The target is dephospho-CoA kinase from Chlorobiales.

Target sequence: MNNRPLLVGVTGGLGSGKSTVCRILAEYGCEIFEADSVARQLQVTDPVIIEGIRRLFGNEVYQMRADGVLWLDRPAIARRVFADASLLQKLNRLIHPAVYSVFQSAVDDARRKGINVLVKEAAILFESGGDTLLDCIVVVTADRELRIQRALQRGGASREDIIRRINAQWPQEELVRRADYVIDNSGTFDQLKSRTRQVYELIVRDAL
Starting binder, a nanobody numbered sequentially along its chain: EVQLVESGGGLVQAGGSLRLSCVASGINFRFALMAWYRQPPGNERDWVATIFDKHINYADSVKGRFTVSRDNAKNTLYLQMNSLEPEDTATYYCWDYNTDIWGQGTLVTVSS

Here is the predicted structure of the unmutated complex.
Amino acid sequence: MNNRPLLVGVTGGLGSGKSTVCRILAEYGCEIFEADSVARQLQVTDPVIIEGIRRLFGNEVYQMRADGVLWLDRPAIARRVFADASLLQKLNRLIHPAVYSVFQSAVDDARRKGINVLVKEAAILFESGGDTLLDCIVVVTADRELRIQRALQRGGASREDIIRRINAQWPQEELVRRADYVIDNSGTFDQLKSRTRQVYELIVRDAL
Amino acid sequence: EVQLVESGGGLVQAGGSLRLSCVASGINFRFALMAWYRQPPGNERDWVATIFDKHINYADSVKGRFTVSRDNAKNTLYLQMNSLEPEDTATYYCWDYNTDIWGQGTLVTVSS
């Protein structure tokens, strides 16, 4: 008897709206594994990762706050890895195995709970090889200028920074070529809900 | 809407035990970084313990006496408190890292 959840990847370029698609999928009973959030949380909880980051970036990137939570100066790390691709690679080699371990635990938990679909949401899915154990991949797309405007509205970055981040990612067309399904988010929220429902129903049907 | 609701507080004699619960709604509980804090009367809020996945950390003052656990099926975080001392008297809060939301708290009073 096979009760393994269907493993669905959801990815898309900066500003495409992949998190909105995942919130819609959660309403259908899907469990959402937010890979980037898990990575961020591991950086302040996993002793091996914390020690590795101290070795790579120095002890000063961490602060023990009075509230007992370890805080990480992510802007400082971002500036250094932007200037040094080798350092970025070392950081990724440090973090990604632990994220994978949490994901495997999530698969086991979803199986035990009878969850039918486990969604892996990640900004960098194909680029990291994170797609290799997934049953299918959904790519969320949107017009480039709309993606830039959405990223600007969220705040915290200049237009130039946003463009630089978009250009550092694989082109949206490359993601689309590799996708099993594409959800365009260039329209209204109601259109996004409708497209997401249609794709979800195809995914579940095709898995039977 | 994110909500955290603590329960299980009460009056207990020194050396006794209590188990606190925190029921979470509106968060992705399975993958949440959560913590227990306490605020002794007239004092600042102190960190007690943190849990994320399999990573659990405790303040030195509670190590060996307190245990954090979670039940993902019930979206519930627990704090098992053993060998309670009068110094453990406080309002206990649960907290979610990603949302920065606190519960309303549950009062624990340890009498000598």

Every structure and every binding effect described here is computed; none has been measured.

What happens if the binder's first loop takes N28G + L33I? In the parent, the side chain of N28 hydrogen-bonds to the backbone of the target's I32. L33 packs against the target's Q41 and T45, while its own backbone hydrogen-bonds to Q41. The pair is predicted to bind much worse, so the parent stays as it is. The model finds no dependable placement for the mutant, leaving no new contacts to describe. Glycine has no side chain with which to replace asparagine's hydrogen bond, which may contribute, but the two mutations are not separated here.

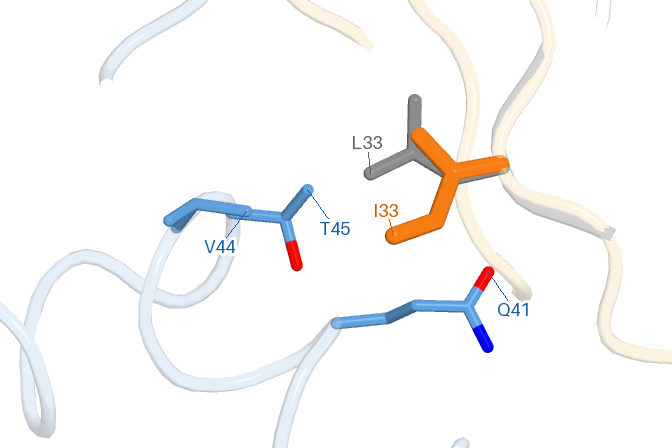
L33I laid onto the parent's pose, with the old side chain in gray, the new one in orange and the target's Q41, V44 and T45 in blue. Throughout, dashed lines are the polar contacts of just the one model drawn; the text counts only contacts that most of the models share.

Can the second loop take H55K + N57Q? H55 packs on the target's T45 and D46 and hydrogen-bonds to D46, while N57 only grazes T45. Predicted binding is improved, and both mutations are carried forward. K55 now makes just slight contact with D46, but Q57 hydrogen-bonds to both the side chain and the backbone of T45. Elsewhere, the binder's K54 gains a salt bridge with the target's D109, Y97 packs on V44 and N98 hydrogen-bonds to Q41, while Y37 loses its contacts with D67 and F31 its packing on V38. Glutamine's longer side chain probably helps it reach T45, though this step cannot divide the gain between the two mutations.

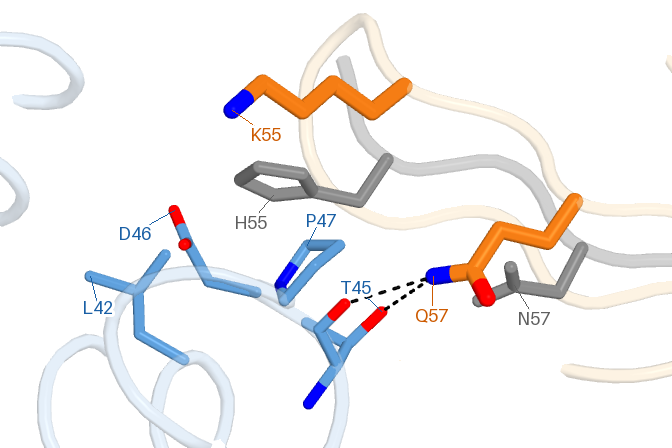
H55K + N57Q, with the target's L42, T45, D46 and P47.

Is there room for a larger side chain in A32L? The parent's A32 sits in the first loop and makes only light contact with the target's Q41. The calculation strongly disfavors the mutation, and the parent is kept. No trustworthy pose emerges, so the new contacts are unknown. Leucine is much bulkier than alanine, and a likely reading is that this spot has little space to spare.

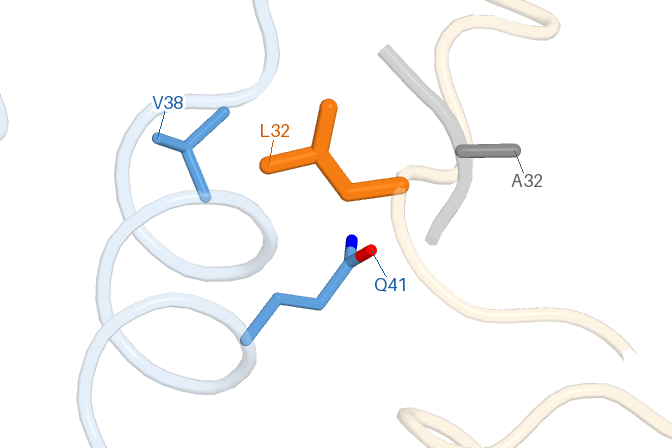
A32L, with the target's V38 and Q41.

Does the third loop need its tyrosine, or will Y97L do? Y97 packs on the target's Q41, V44 and W71 and hydrogen-bonds to R74. The mutant comes out far behind in the prediction, and the parent does not change. Its position on the target is too uncertain to read contacts from. Leucine is greasy but has neither an aromatic ring nor a hydroxyl, so it cannot supply tyrosine's mix of packing and hydrogen bonding; that is the probable reason.

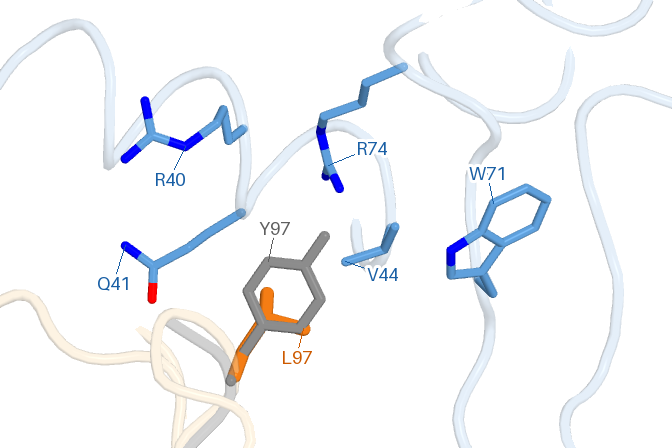
Y97L, with the target's R40, Q41, V44, W71 and R74.

With Q57 in place, what does K55Q do? The parent's K55 lies in the second loop and makes only slight contact with the target's D46. The mutation is predicted to weaken binding greatly, so K55 stays. Yet Q55 touches D46 more than lysine did, both packing on it and hydrogen-bonding to it. The losses lie elsewhere: K54 gives up its salt bridge with the target's D109, and N98 its packing on Q41. One plausible factor is charge, since lysine is positive beside an acidic residue and glutamine is neutral.

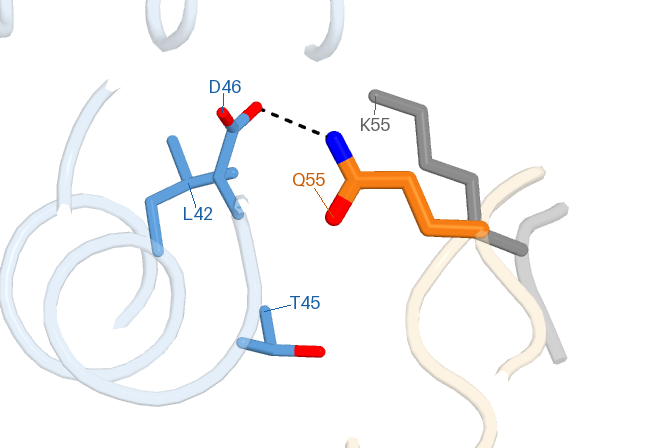
K55Q, with the target's L42, T45 and D46.

How much rests on the charge removed by R30V? R30, in the first loop, hydrogen-bonds to the target's S105 and forms a salt bridge with D109. Predicted binding is reduced by a large margin, and the parent carries on with R30. V30 has only faint contact with the target's E31 and K113. N98 moves its hydrogen bond from Q41 to R40, F52 no longer packs on T45, and Q57 loses its bond to the T45 backbone. Valine carries no charge and cannot form a salt bridge with D109, which probably accounts for part of the drop.

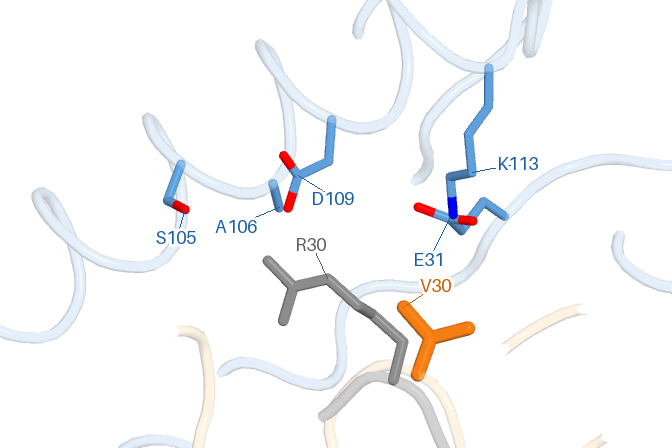
R30V, with the target's E31, S105, A106, D109 and K113.

What if the second loop trades an acid for an aromatic ring and gives up an amide, as in D53Y + Q57G? D53 packs on the target's V102, and Q57 holds T45 through hydrogen bonds to its side chain and backbone. This pair is predicted to bind far worse, and neither mutation is kept. Y53 itself is well engaged, packing on V102 and S105 and hydrogen-bonding to D109 and to the backbones of S105 and A106. G57 has no lasting contact with the target. The binder's R30 turns from S105 toward E31, near the like-charged K113, while K54 bonds to S105, F31 loses its packing on I32 and N98 its bond to Q41. Losing Q57's hold on T45 may outweigh what Y53 gains, but the mutations were made together.

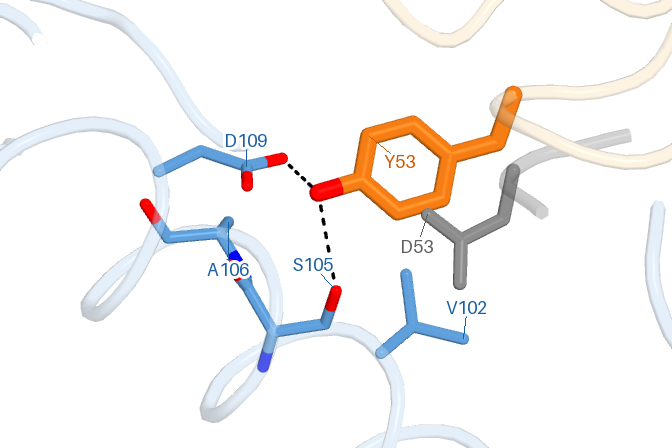
D53Y, with the target's V102, S105, A106 and D109.

Can L33M + D100Y replace a first-loop leucine and a third-loop acid? L33 packs on the target's Q41 and T45 and makes a backbone hydrogen bond to Q41; D100 forms a salt bridge with R65. The calculation disfavors the double mutant heavily, leaving the parent unchanged. It has no reliable modelled pose. Tyrosine lacks the negative charge that pairs with R65, a likely handicap, though the share owed to L33M is unknown.

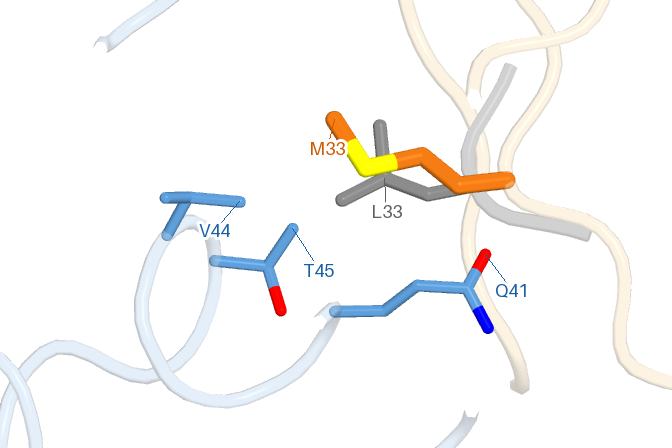
L33M, with the target's Q41, V44 and T45.

Would aromatic residues serve at both sites in R30Y + Y97F? R30 bonds to the target's S105 and D109, the latter through a salt bridge, and Y97 packs on Q41, V44 and W71 while hydrogen-bonding to R74. The pair falls far behind the parent in the prediction and is dropped. Again the mutant cannot be placed with confidence. Tyrosine at 30 loses the positive charge, and phenylalanine at 97 keeps the ring but loses the hydroxyl; either change could matter, and this step does not say which does.

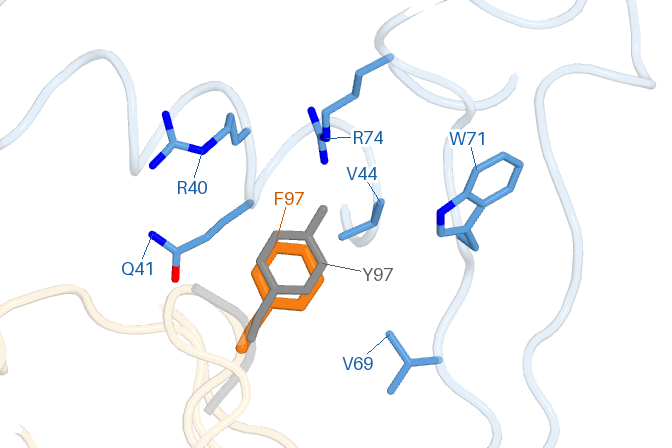
Y97F, with the target's R40, Q41, V44, V69, W71 and R74.

What can T99S change, when T99 in the third loop has no steady contact with the target? The mutation is predicted to strengthen binding, and S99 joins the parent. S99 has no steady contact either, so the contacts do not explain the gain. Serine is slightly smaller than threonine, but any link between that and the result is a guess.

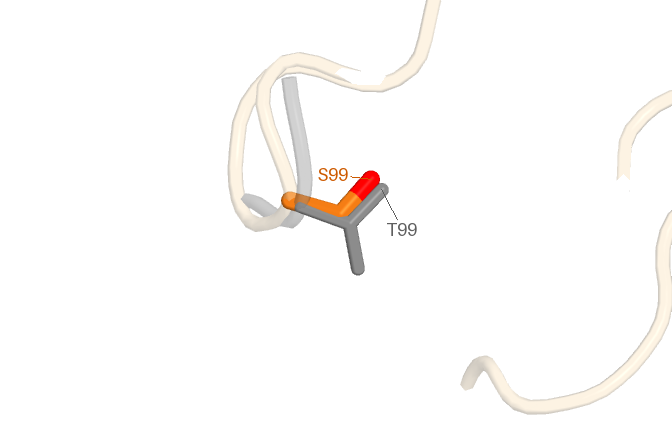
T99S, with no target residue close enough to be drawn.

On this new parent, what does Y97L + D100M do? Y97 packs on the target's Q41, V44 and W71 and bonds to R74, while D100 pairs with R65 in a salt bridge. Binding is predicted to be much weaker, and the parent is retained. No firm pose is available. Methionine cannot replace the charge facing R65, but Y97L alone was already strongly disfavored on the earlier parent, so the effect of D100M stays open.

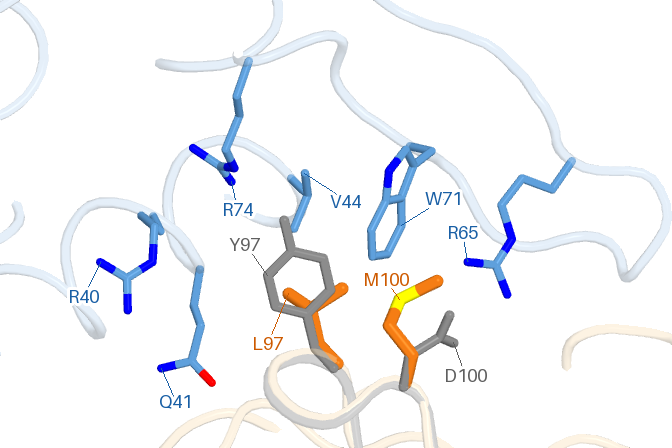
Y97L + D100M laid onto the parent's pose, with the target's R40, Q41, V44, R65, W71 and R74.

Does Y97L fare differently by itself now that S99 is present? The tyrosine has the same partners as before: Q41, V44 and W71 for packing, R74 for a hydrogen bond. It does not: the mutant is again predicted to bind far worse, and Y97 remains. The model still gives no settled placement. The agreement across two parents supports the inference that a greasy side chain alone is not enough here.

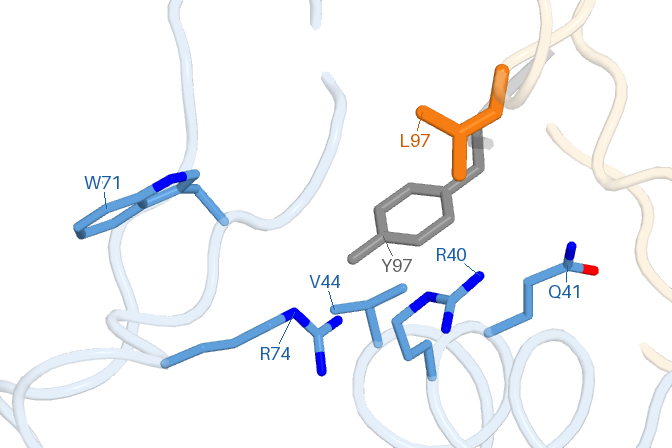
Y97L, with the target's R40, Q41, V44, W71 and R74.

Is the length of the amide side chain important in N98Q? N98, in the third loop, hydrogen-bonds to the target's S37 and Q41 and packs on Q41. Predicted binding is essentially unchanged, and the parent keeps N98. Q98 retains the bond to S37 but loses the contacts with Q41. Both residues carry the same amide group, which may be why the swap is tolerated.

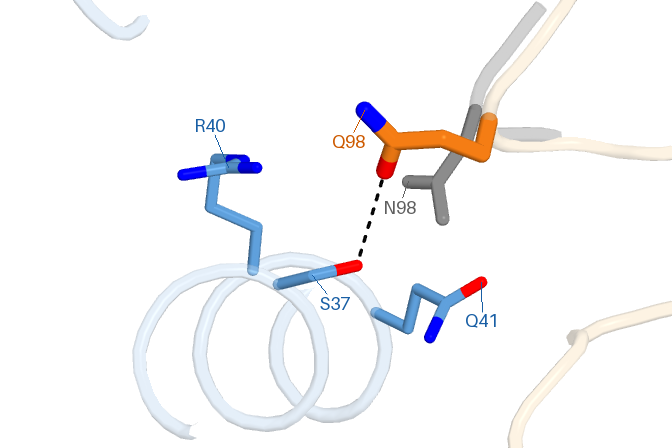
N98Q, with the target's S37, R40 and Q41.

What follows from D53H? D53 packs on the target's V102 and hydrogen-bonds to S105. The mutant is strongly disfavored by the calculation, so D53 stays. H53 keeps both contacts and adds packing on S105. Around it, however, R30 swaps its bond to S105 for a salt bridge with E31 near K113, K54 bonds to S105, and Q57 loses its hydrogen bonds to T45. Histidine lacks aspartate's negative charge, and losing that charge may disturb the loop's wider arrangement.

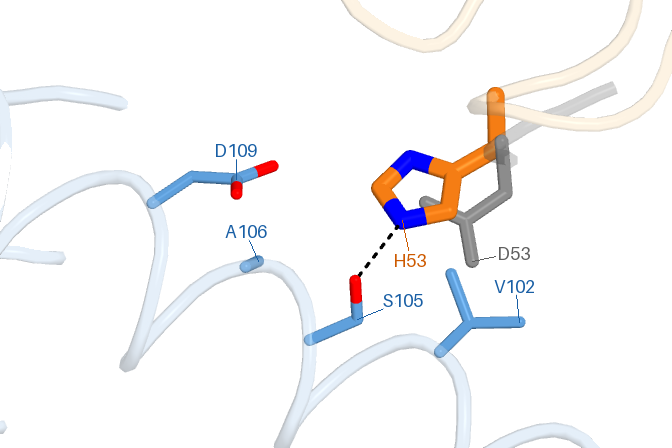
D53H, with the target's V102, S105, A106 and D109.

Could a different basic neighbor help, as in D53H + K54R? D53 touches V102 and S105, as before; K54 forms a salt bridge with the target's D109 despite lying near the like-charged R112. The pair is predicted to bind far worse than the parent and is not adopted. R54 keeps the salt bridge and adds a hydrogen bond to S105, and H53 sits much as it did alone. R30 again shifts to E31, and Q57 again loses T45. Since D53H alone fares badly too, the likeliest reading is that K54R does not make up for the missing acid.

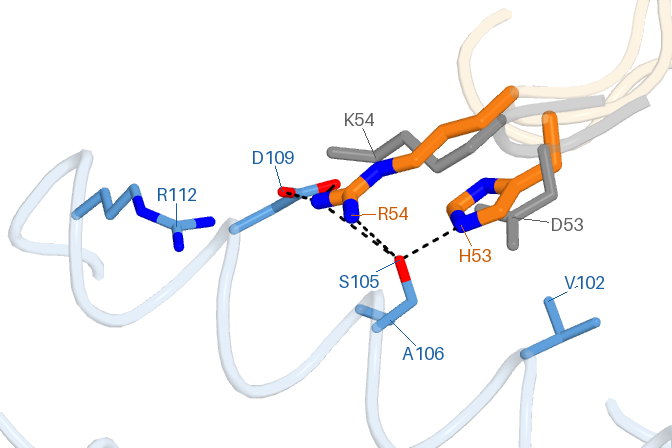
D53H + K54R, with the target's V102, S105, A106, D109 and R112.

What about R30Y + L33V in the first loop? R30 holds the target's S105 and D109, and L33 packs on Q41 and T45 with its backbone bonded to Q41. The prediction puts this pair well behind, and the parent is unchanged. Its pose is too unsure to interpret. Tyrosine cannot restore arginine's charge opposite D109, which probably hurts, while the part played by the smaller valine is not isolated.

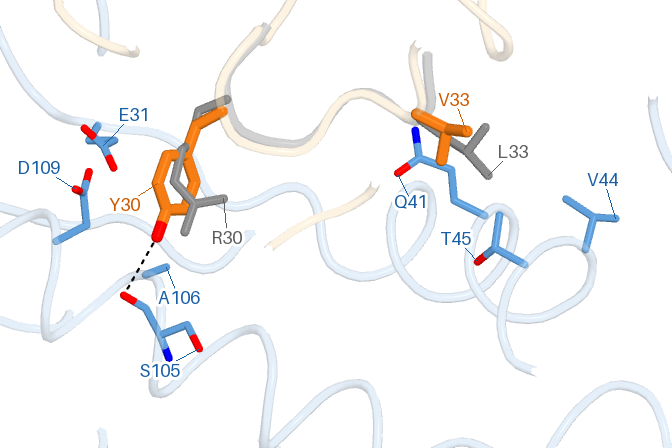
R30Y + L33V, with the target's E31, Q41, V44, T45, S105, A106 and D109.

And if L33 becomes acidic, as L33E? The leucine's packing on the target's Q41 and T45 is at stake, along with the backbone hydrogen bond to Q41. Predicted binding drops sharply, and L33 is kept. The mutant has no dependable pose. A charged side chain probably suits this packed position less well than a greasy one.

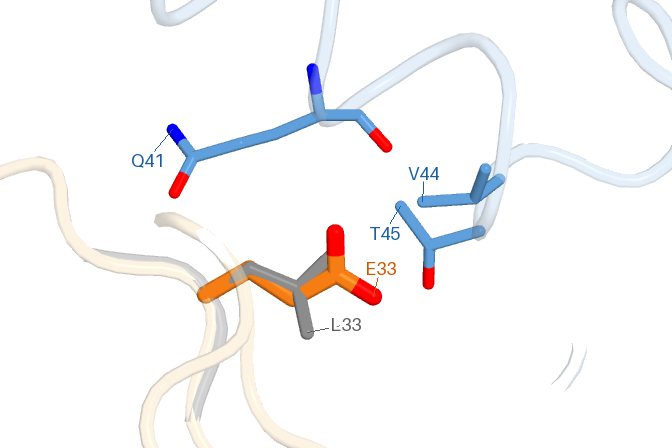
L33E laid onto the parent's pose, with the target's Q41, V44 and T45.

Which design leads at the end? It is the starting nanobody with H55K + N57Q + T99S, predicted to bind far better than the start.

Final binder sequence: EVQLVESGGGLVQAGGSLRLSCVASGINFRFALMAWYRQPPGNERDWVATIFDKKIQYADSVKGRFTVSRDNAKNTLYLQMNSLEPEDTATYYCWDYNSDIWGQGTLVTVSS

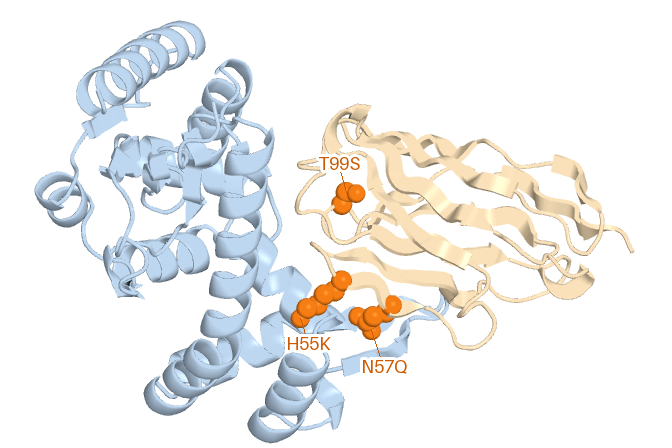
The whole final complex, with the target in pale blue, the binder in pale orange and the side chains that differ from the start as orange spheres.

What, then, does this target want from a binder? The predictions favor a positive charge at 30, where arginine meets the target's S105 and D109; valine fails there alone, and tyrosine fails in two pairs. They favor tyrosine at 97, offering both a ring and a hydroxyl to Q41, V44, W71 and R74. Leucine is clearly disfavored there, while phenylalanine was tried only alongside R30Y.

Position 33 favors leucine. Glutamate is disfavored by itself, but isoleucine, methionine and valine were tested only in pairs, so their own effects are uncertain. Position 32 favors a small residue over leucine. Aspartate is preferred at 53 even though its replacements make good local contacts, a reminder that a mutation can gain contacts and still lose predicted binding.

Lysine at 55 is favored over glutamine despite touching D46 only slightly. Glutamine at 57 appears useful for its hydrogen bonds to T45, though it was never tested alone. An amide at 98 is suitable in either length. An acid at 100 makes sense opposite R65, but its replacements were always paired with another mutation. Serine at 99 is favored for reasons the contacts do not show. Overall, the predictions advise against giving up the charge at 30, putting an acid at 33, adding bulk at 32 or reducing Y97 to a merely greasy side chain.